Target, the epsilon subunit of F0F1 ATP synthase from Lentisphaerota: MTFPFRILTPGGTIVGGDVTHVQVRTQVGSLGVMARHAPMVAACPAGLVRIQQEGGWVAFKTDDAVLTTDGTQATLLTAHAQYAGSHDGITP

Starting binder, a nanobody (VHH): QVQLQESGGGLVQAGSSLRLACAATGSFSSILIMGWYRQAPGKQRGMVAIIRDDGSINYADSVKGRFTISRDNAKNTVYLQMNSLKPEDTATYYCHARVFIRRGRDEYLKIYWGQGTQVTVSS

Backbone model:
Amino acid sequence: MTFPFRILTPGGTIVGGDVTHVQVRTQVGSLGVMARHAPMVAACPAGLVRIQQEGGWVAFKTDDAVLTTDGTQATLLTAHAQYAGSHDGITP
Amino acid sequence: QVQLQESGGGLVQAGSSLRLACAATGSFSSILIMGWYRQAPGKQRGMVAIIRDDGSINYADSVKGRFTISRDNAKNTVYLQMNSLKPEDTATYYCHARVFIRRGRDEYLKIYWGQGTQVTVSS
């Protein structure tokens, strides 16, 4: 099951489209978001944000960010985000 | 907005070579990945070879040393040279691209697949 994901920055939005999984680091560890996740807000220190789409994972390097979801979509708010590569698997 | 056009599949004998090509056309701001996946009957689609925008290349273990991916950036085209083909390489080969599409100030990350080209290797 997929859900919309986007990264909002002052310079524009990166629209990830239909994703199955969003993975971030928070102050207390890794957090994964999937479709129909309970509404939440999480602080994400600067680092990598990974999204899963058909064909594998895509990573973005972001400044400090806030991840929000309302159960139907997810949004990451950050000052800057840059594409940081793709991977066809998950690192252990 | 983006079309992937594949060519070069066919039926060949074991030990033969084939060359696949895939051209990306349409509106995009950048191509992040291009390459091929393949799917044999009853199996999941798996990566064969990809080339990234920084020029790095990944191959599946089963094709290393036999297959070579290359890119013509002026034509937004990737090629897969398939040498020493085996019956196990029999599959539908799908071109794959991951791109950014710019619309105003926004960038859209999009994934595209070709229609697939059949490669059949007989013993």

Residues are numbered sequentially along each chain, without an antibody numbering scheme. The site spans the target's strand segments Gly12–Gly16, Ile51–Phe60 and Tyr83–His87, including nearby loop residues such as Glu54, Gly55 and Asp88. The binder's CDR3 runs alongside target Thr13 and Val15, pairing backbone to backbone. CDR1 and CDR2 meet target Tyr83 and Ser86, while framework residues face the target's Glu54–Gly55 turn. Every structure and outcome here comes from computation, and none has been measured in a laboratory.

Each candidate is built on, and compared with, the baseline: the best design up to that point.

## Candidate 1: position 50

The CDR2 mutation p.Ile50Ser gives a far better predicted binder and becomes the baseline. Isoleucine has no lasting contact with the target, whereas serine hydrogen-bonds to target Asp88. A small hydroxyl group plausibly suits this carboxylate better than a branched hydrocarbon. Binder Arg98 also gains hydrogen bonds to target Ser86 and the Gly56 backbone.

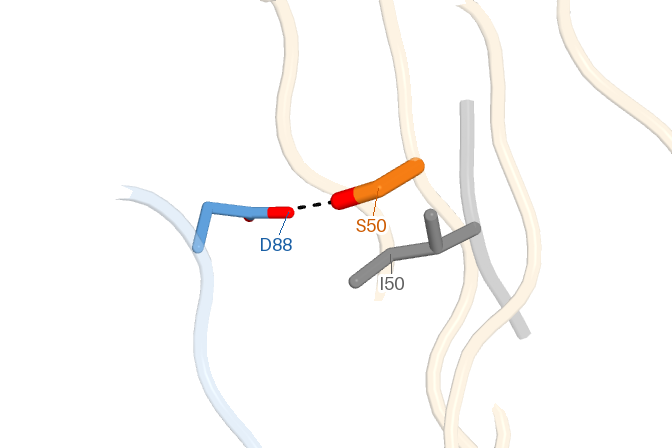
Binder p.Ile50Ser beside target Asp88, with the old side chain gray, the new one orange and target residues blue. In every panel, a dashed line is a polar contact in that particular model; a bond that most other predictions lack is treated as absent in the text.

## Candidate 2: positions 53 and 100

With p.Asp53Glu + p.Phe100Ile, predicted binding is reduced. In the baseline, binder Asp53 hydrogen-bonds to target Tyr83, and binder Phe100 rests against target Phe60 and Tyr83. The longer glutamate only grazes the tyrosine, and isoleucine makes no consistent contact. Either loss could account for the result.

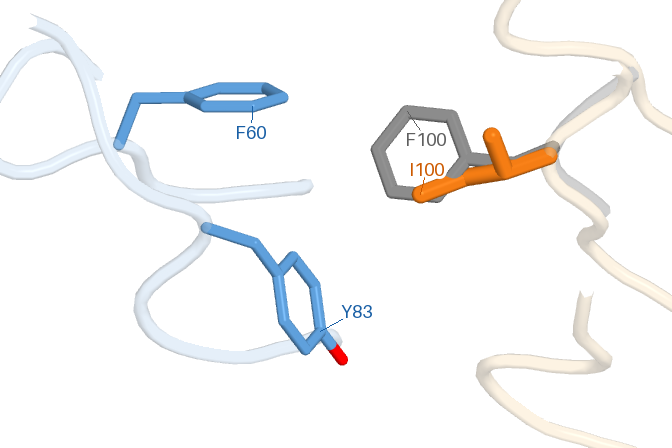
Binder p.Phe100Ile with target Phe60 and Tyr83.

## Candidate 3: positions 100 and 106

The pair p.Phe100Ile + p.Asp106Gln is strongly disfavored by the calculation. Binder Ile100 again misses the target's aromatic rings. Binder Asp106 lies against target Thr13 and hydrogen-bonds to its backbone, but glutamine merely brushes Thr13 and Val15. Weakening both ends of this CDR3 stretch may explain the large drop, though neither mutation is isolated.

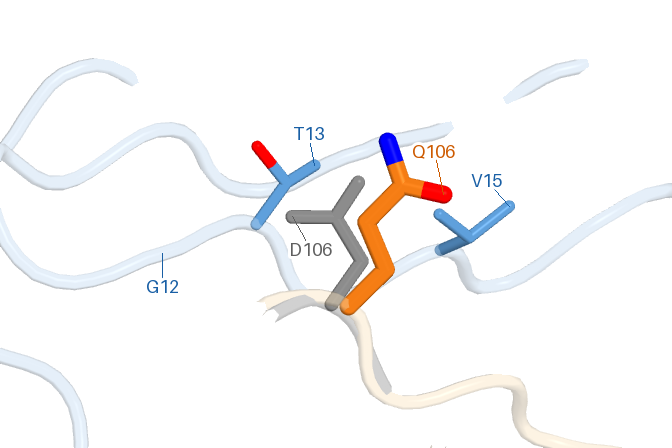
Binder p.Asp106Gln with target Gly12, Thr13 and Val15.

## Candidate 4: position 109

In CDR3, p.Leu109Asn is predicted to be severely damaging. Binder Leu109 hydrogen-bonds through its backbone to target Val15 and Gln53, and nestles against Gln53 and Val58. With asparagine, the binder cannot be placed reliably. The two side chains are similar in shape, which suggests that a polar amide is unsuited to this partly nonpolar niche.

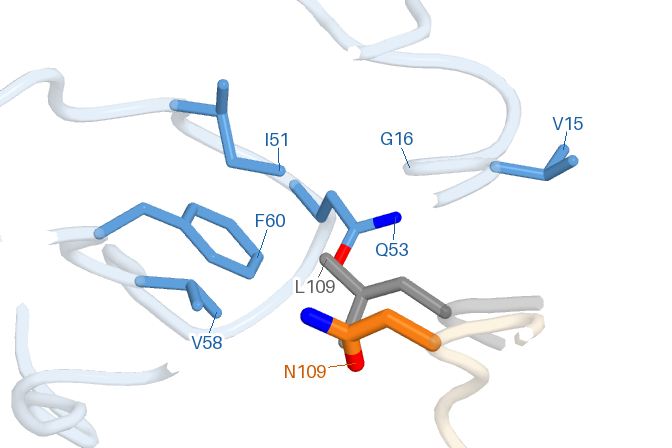
Binder p.Leu109Asn among target Val15, Gly16, Ile51, Gln53, Val58 and Phe60.

## Candidate 5: position 100

The single mutation p.Phe100Gln yields a poorer predicted binder. Glutamine does not keep the ring's contacts with target Phe60 and Tyr83, and binder Leu109 trades target Gln53 and Val58 for Ile14. Since nonpolar isoleucine also loses these aromatic partners, the ring's breadth and reach probably matter as well as its hydrophobicity.

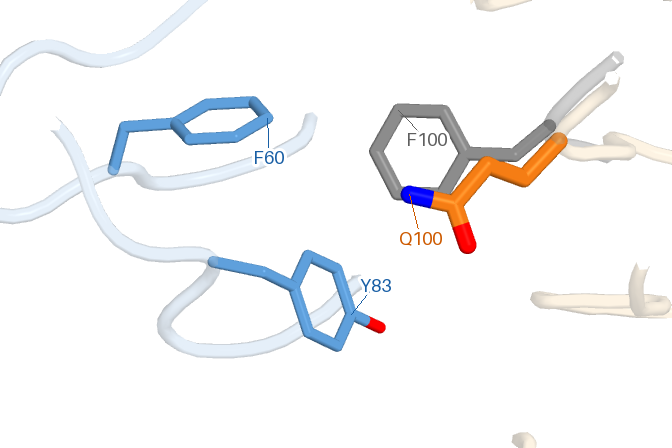
Binder p.Phe100Gln with target Phe60 and Tyr83.

## Candidate 6: positions 98 and 107

Combining p.Arg98Val + p.Glu107Val is computed to be highly unfavorable. Binder Arg98 hydrogen-bonds to target Gln53, Ser86 and the Gly56 backbone, while binder Glu107 pairs its backbone with target Thr13 and Val15. The mutant's position on the target is uncertain. Valine can supply backbone bonds but cannot replace a guanidinium group, so position 98 is the likelier cause.

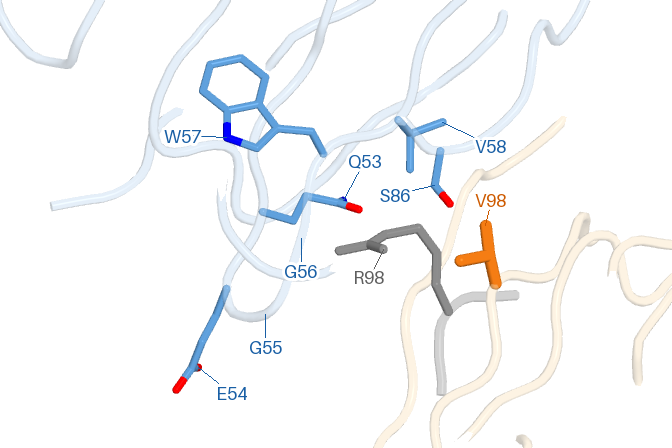
Binder p.Arg98Val near target Gln53 through Val58 and Ser86.

## Candidate 7: positions 109 and 111

Predicted binding is greatly reduced by p.Leu109Ser + p.Ile111Val. Binder Leu109 and Ile111 both lean on target Gln53, the former also touching Val58 and the latter Glu54. With both shortened, no dependable binding arrangement emerges. Lost nonpolar surface is a reasonable explanation, but the valine's share is unknown.

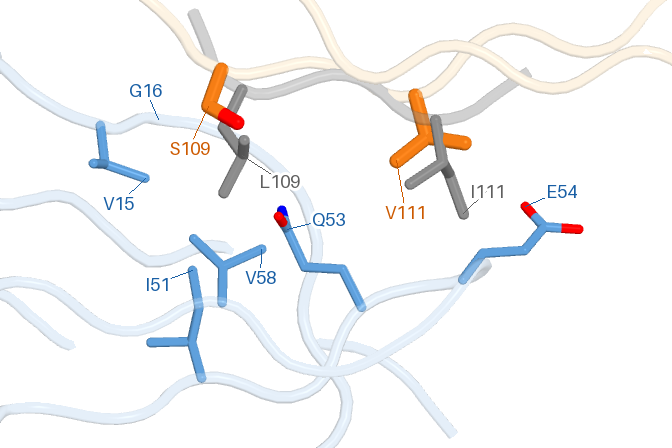
Binder p.Leu109Ser + p.Ile111Val with target Val15, Gly16, Ile51, Gln53, Glu54 and Val58.

## Candidate 8: positions 32 and 52

The mutations p.Leu32Arg + p.Arg52Gly make a much poorer predicted binder. At binder position 32, arginine touches target Tyr83 as leucine does. Glycine at 52 gives up the arginine's hydrogen bond to the target Ser86 backbone and offers nothing in return. Binder Ser50 and Asn58 also lose their bonds to target Asp88. Removing a side chain may unsettle CDR2, although the new CDR1 charge could contribute.

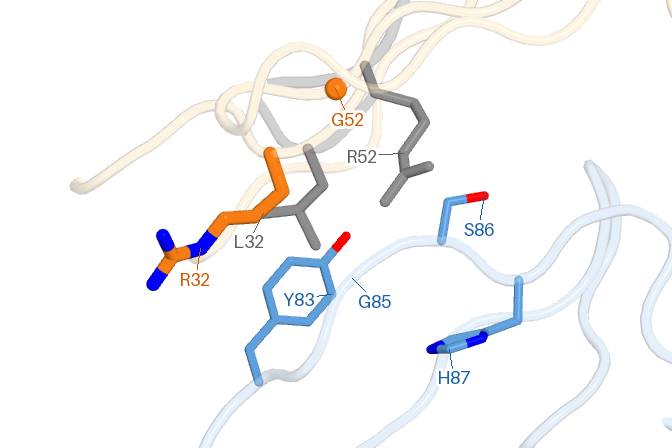
Binder p.Leu32Arg + p.Arg52Gly with target Tyr83, Gly85, Ser86 and His87.

## Candidate 9: position 109

The calculation heavily disfavors p.Leu109Ala. The leucine's contacts with target Val15, Gln53 and Val58 give way to a complex too uncertain to interpret. Alanine is nonpolar and has the same backbone groups, so these alone appear insufficient. Together with asparagine and serine, it suggests that the niche needs both bulk and hydrophobicity.

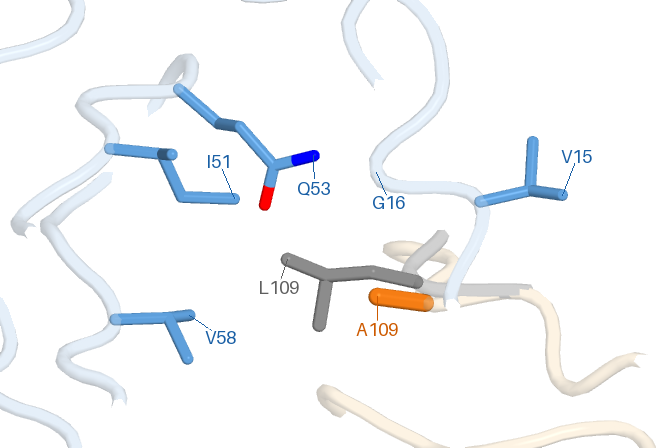
Binder p.Leu109Ala among target Val15, Gly16, Ile51, Gln53 and Val58.

## Candidate 10: positions 50 and 108

The pair p.Ser50Gln + p.Tyr108Phe is computed to be unfavorable. Binder position 108 stays against target Val15 without its hydroxyl. Glutamine at binder position 50 loses the hydrogen bond to target Asp88 and only skims that residue and Gly55. The contacts point to position 50, where a longer polar side chain may fit poorly, but the two effects are not separated.

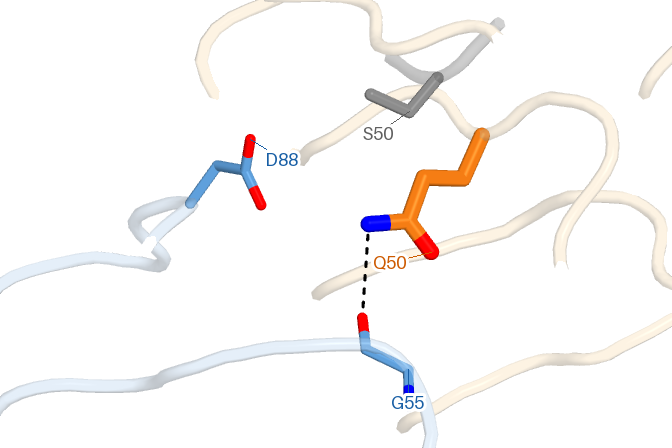
Binder p.Ser50Gln with target Gly55 and Asp88.

## Candidate 11: position 98

On its own, p.Arg98Phe sharply reduces predicted binding. The ring lies against target Gln53, Trp57 and Val58, but cannot make the arginine's hydrogen bonds. Binder Trp113 also loses its bond to target Glu54, and new contacts around target Ser86–Asp88 do not compensate. This position seems to need a long hydrogen-bond donor more than bulk.

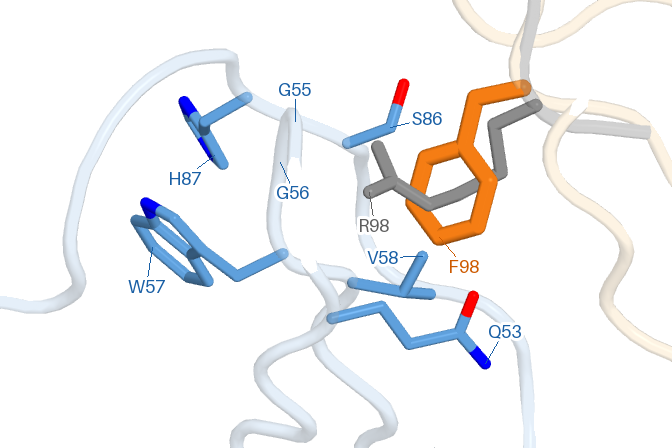
Binder p.Arg98Phe near target Gln53, Gly55 through Val58, Ser86 and His87.

## Candidate 12: positions 53 and 98

Together, p.Asp53Glu + p.Arg98Phe are predicted to be very damaging. Binder Glu53 here preserves the aspartate's hydrogen bond to target Tyr83. Binder Phe98 again substitutes surface contact, with target Gln53 and Gly56–Val58, for hydrogen bonds. The phenylalanine alone already causes a large drop, and glutamate does not rescue it.

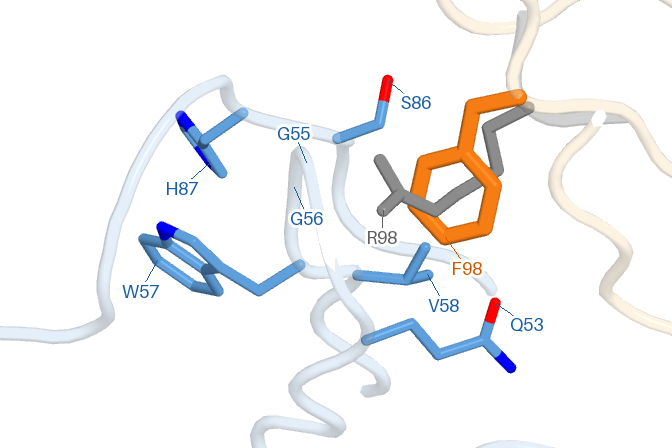
Binder p.Arg98Phe, in the double mutant, near target Gln53, Gly55 through Val58, Ser86 and His87.

## Candidate 13: positions 32 and 108

The candidate carrying p.Leu32Ile + p.Tyr108Trp is a poorer predicted binder. Both binder positions keep their partners, target Tyr83 and Val15 respectively. Elsewhere, binder Tyr37 loses its close fit against target Gly55, and binder Arg98 exchanges its bond to target Ser86 for one to the Glu54 backbone. These small shifts do not clearly explain the result.

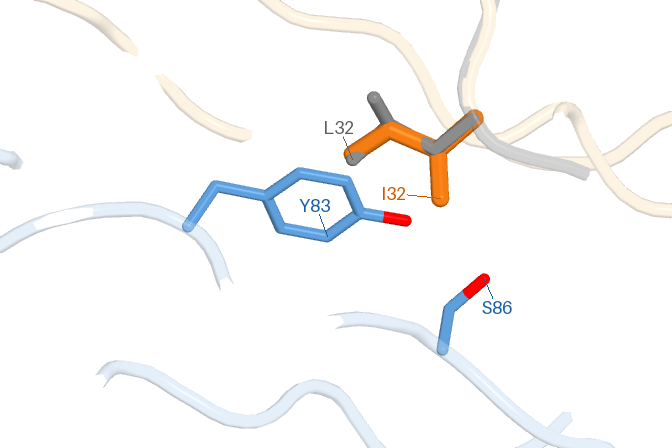
Binder p.Leu32Ile with target Tyr83 and Ser86.

## Candidate 14: positions 52 and 107

Predicted binding is improved by p.Arg52Ile + p.Glu107Ile, and both mutations enter the baseline. At binder position 52, a hydrogen bond to the target Ser86 backbone gives way to close contact with Ser86 and His87, which glycine could not offer. Binder Ile107 keeps the backbone pairing with target Thr13 and Val15, and its β-branched side chain may favor a strand conformation. Neither mutation can take sole credit. Binder Arg98 again swaps target Ser86 for Glu54, so its Ser86 bond appears dispensable.

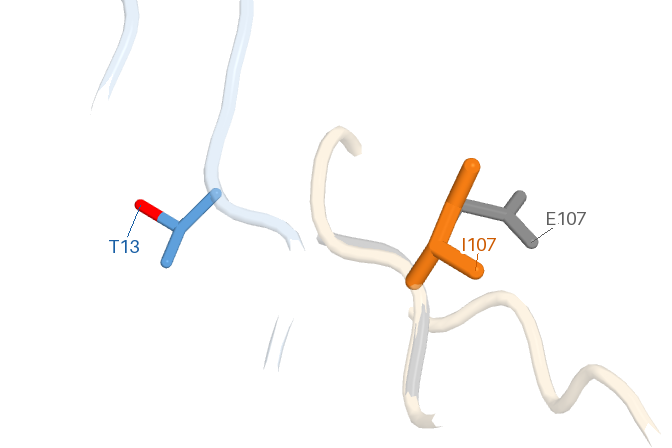
Binder p.Glu107Ile beside target Thr13.

## Candidate 15: positions 33 and 105

The pair p.Ile33Ala + p.Arg105Leu is predicted to be advantageous and is carried forward. Binder Ala33 gives up the isoleucine's contact with target Ser86. Binder Leu105 loses the arginine's bond to the target Gly11 backbone and only lightly meets Gly11–Thr13. These losses do not explain the gain. The binder may instead settle more snugly: its Leu109 adds backbone pairing with target Gly17 and contact with Ile51, and its Tyr37 again rests against target Gly55.

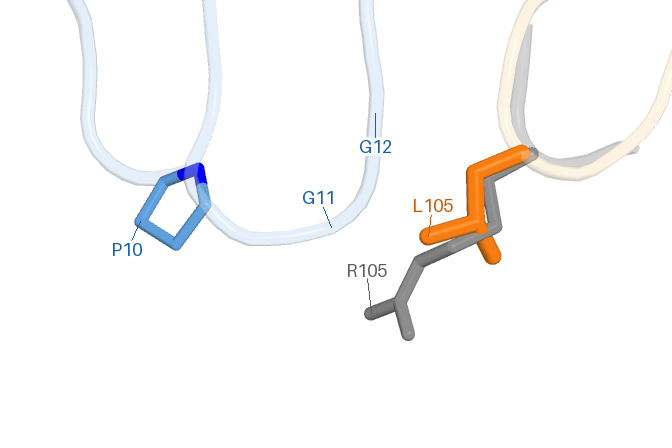
Binder p.Arg105Leu with target Pro10, Gly11 and Gly12.

## Candidate 16: positions 98 and 107

With p.Arg98Asn + p.Ile107Met, predicted binding is much reduced. Binder Met107 retains the backbone pairing. Binder Asn98, however, has only marginal contact with target Gln53–Gly55, where arginine bonds to Gln53 and the backbones of Glu54 and Gly56. Binder Leu109 also loses its bonds to target Gly17 and Gln53. Polarity without reach seems inadequate at position 98, though methionine may share the blame.

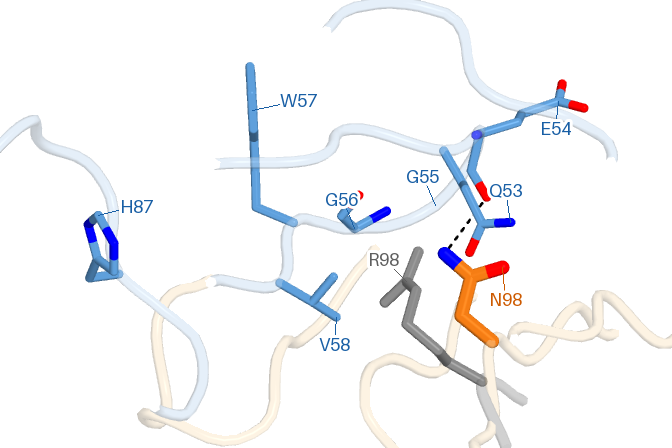
Binder p.Arg98Asn near target Gln53 through Val58 and His87.

## The final design

Candidate 15 is the best overall, carrying p.Ile33Ala + p.Ile50Ser + p.Arg52Ile + p.Arg105Leu + p.Glu107Ile. It is a far better predicted binder than the starting nanobody, and its interface is modelled with confidence.

Final sequence: QVQLQESGGGLVQAGSSLRLACAATGSFSSILAMGWYRQAPGKQRGMVASIIDDGSINYADSVKGRFTISRDNAKNTVYLQMNSLKPEDTATYYCHARVFIRRGLDIYLKIYWGQGTQVTVSS

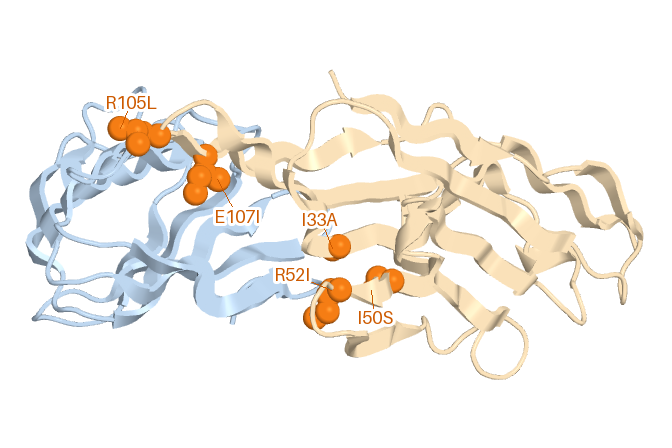
The final complex, with the target pale blue, the binder pale orange and side chains that differ from the start as orange spheres.

## What this target asks of a binder

The predictions favor a CDR3 that pairs its backbone with target Thr13, Val15 and Gly17, supported by well-matched side chains. Binder position 109 needs a bulky nonpolar residue, leucine, against target Ile51, Gln53 and Val58. Position 98 needs arginine's long reach and hydrogen-bond donors at the target's Gln53–Gly56 turn. Position 100 does best with an aromatic ring against target Phe60 and Tyr83. In CDR2, a small hydroxyl at position 50 suits target Asp88.

Isoleucines at binder positions 52 and 107 are favored as a pair, as are Ala33 and Leu105. Binder Leu32, Asp53, Asp106, Tyr108 and Ile111 are reasonable to retain, though none is changed in isolation. The calculations argue against small or polar residues at binder position 109, short or nonpolar ones at 98, and loss of the ring at 100. More tentatively, they also disfavor a longer side chain at 50 and glycine at 52.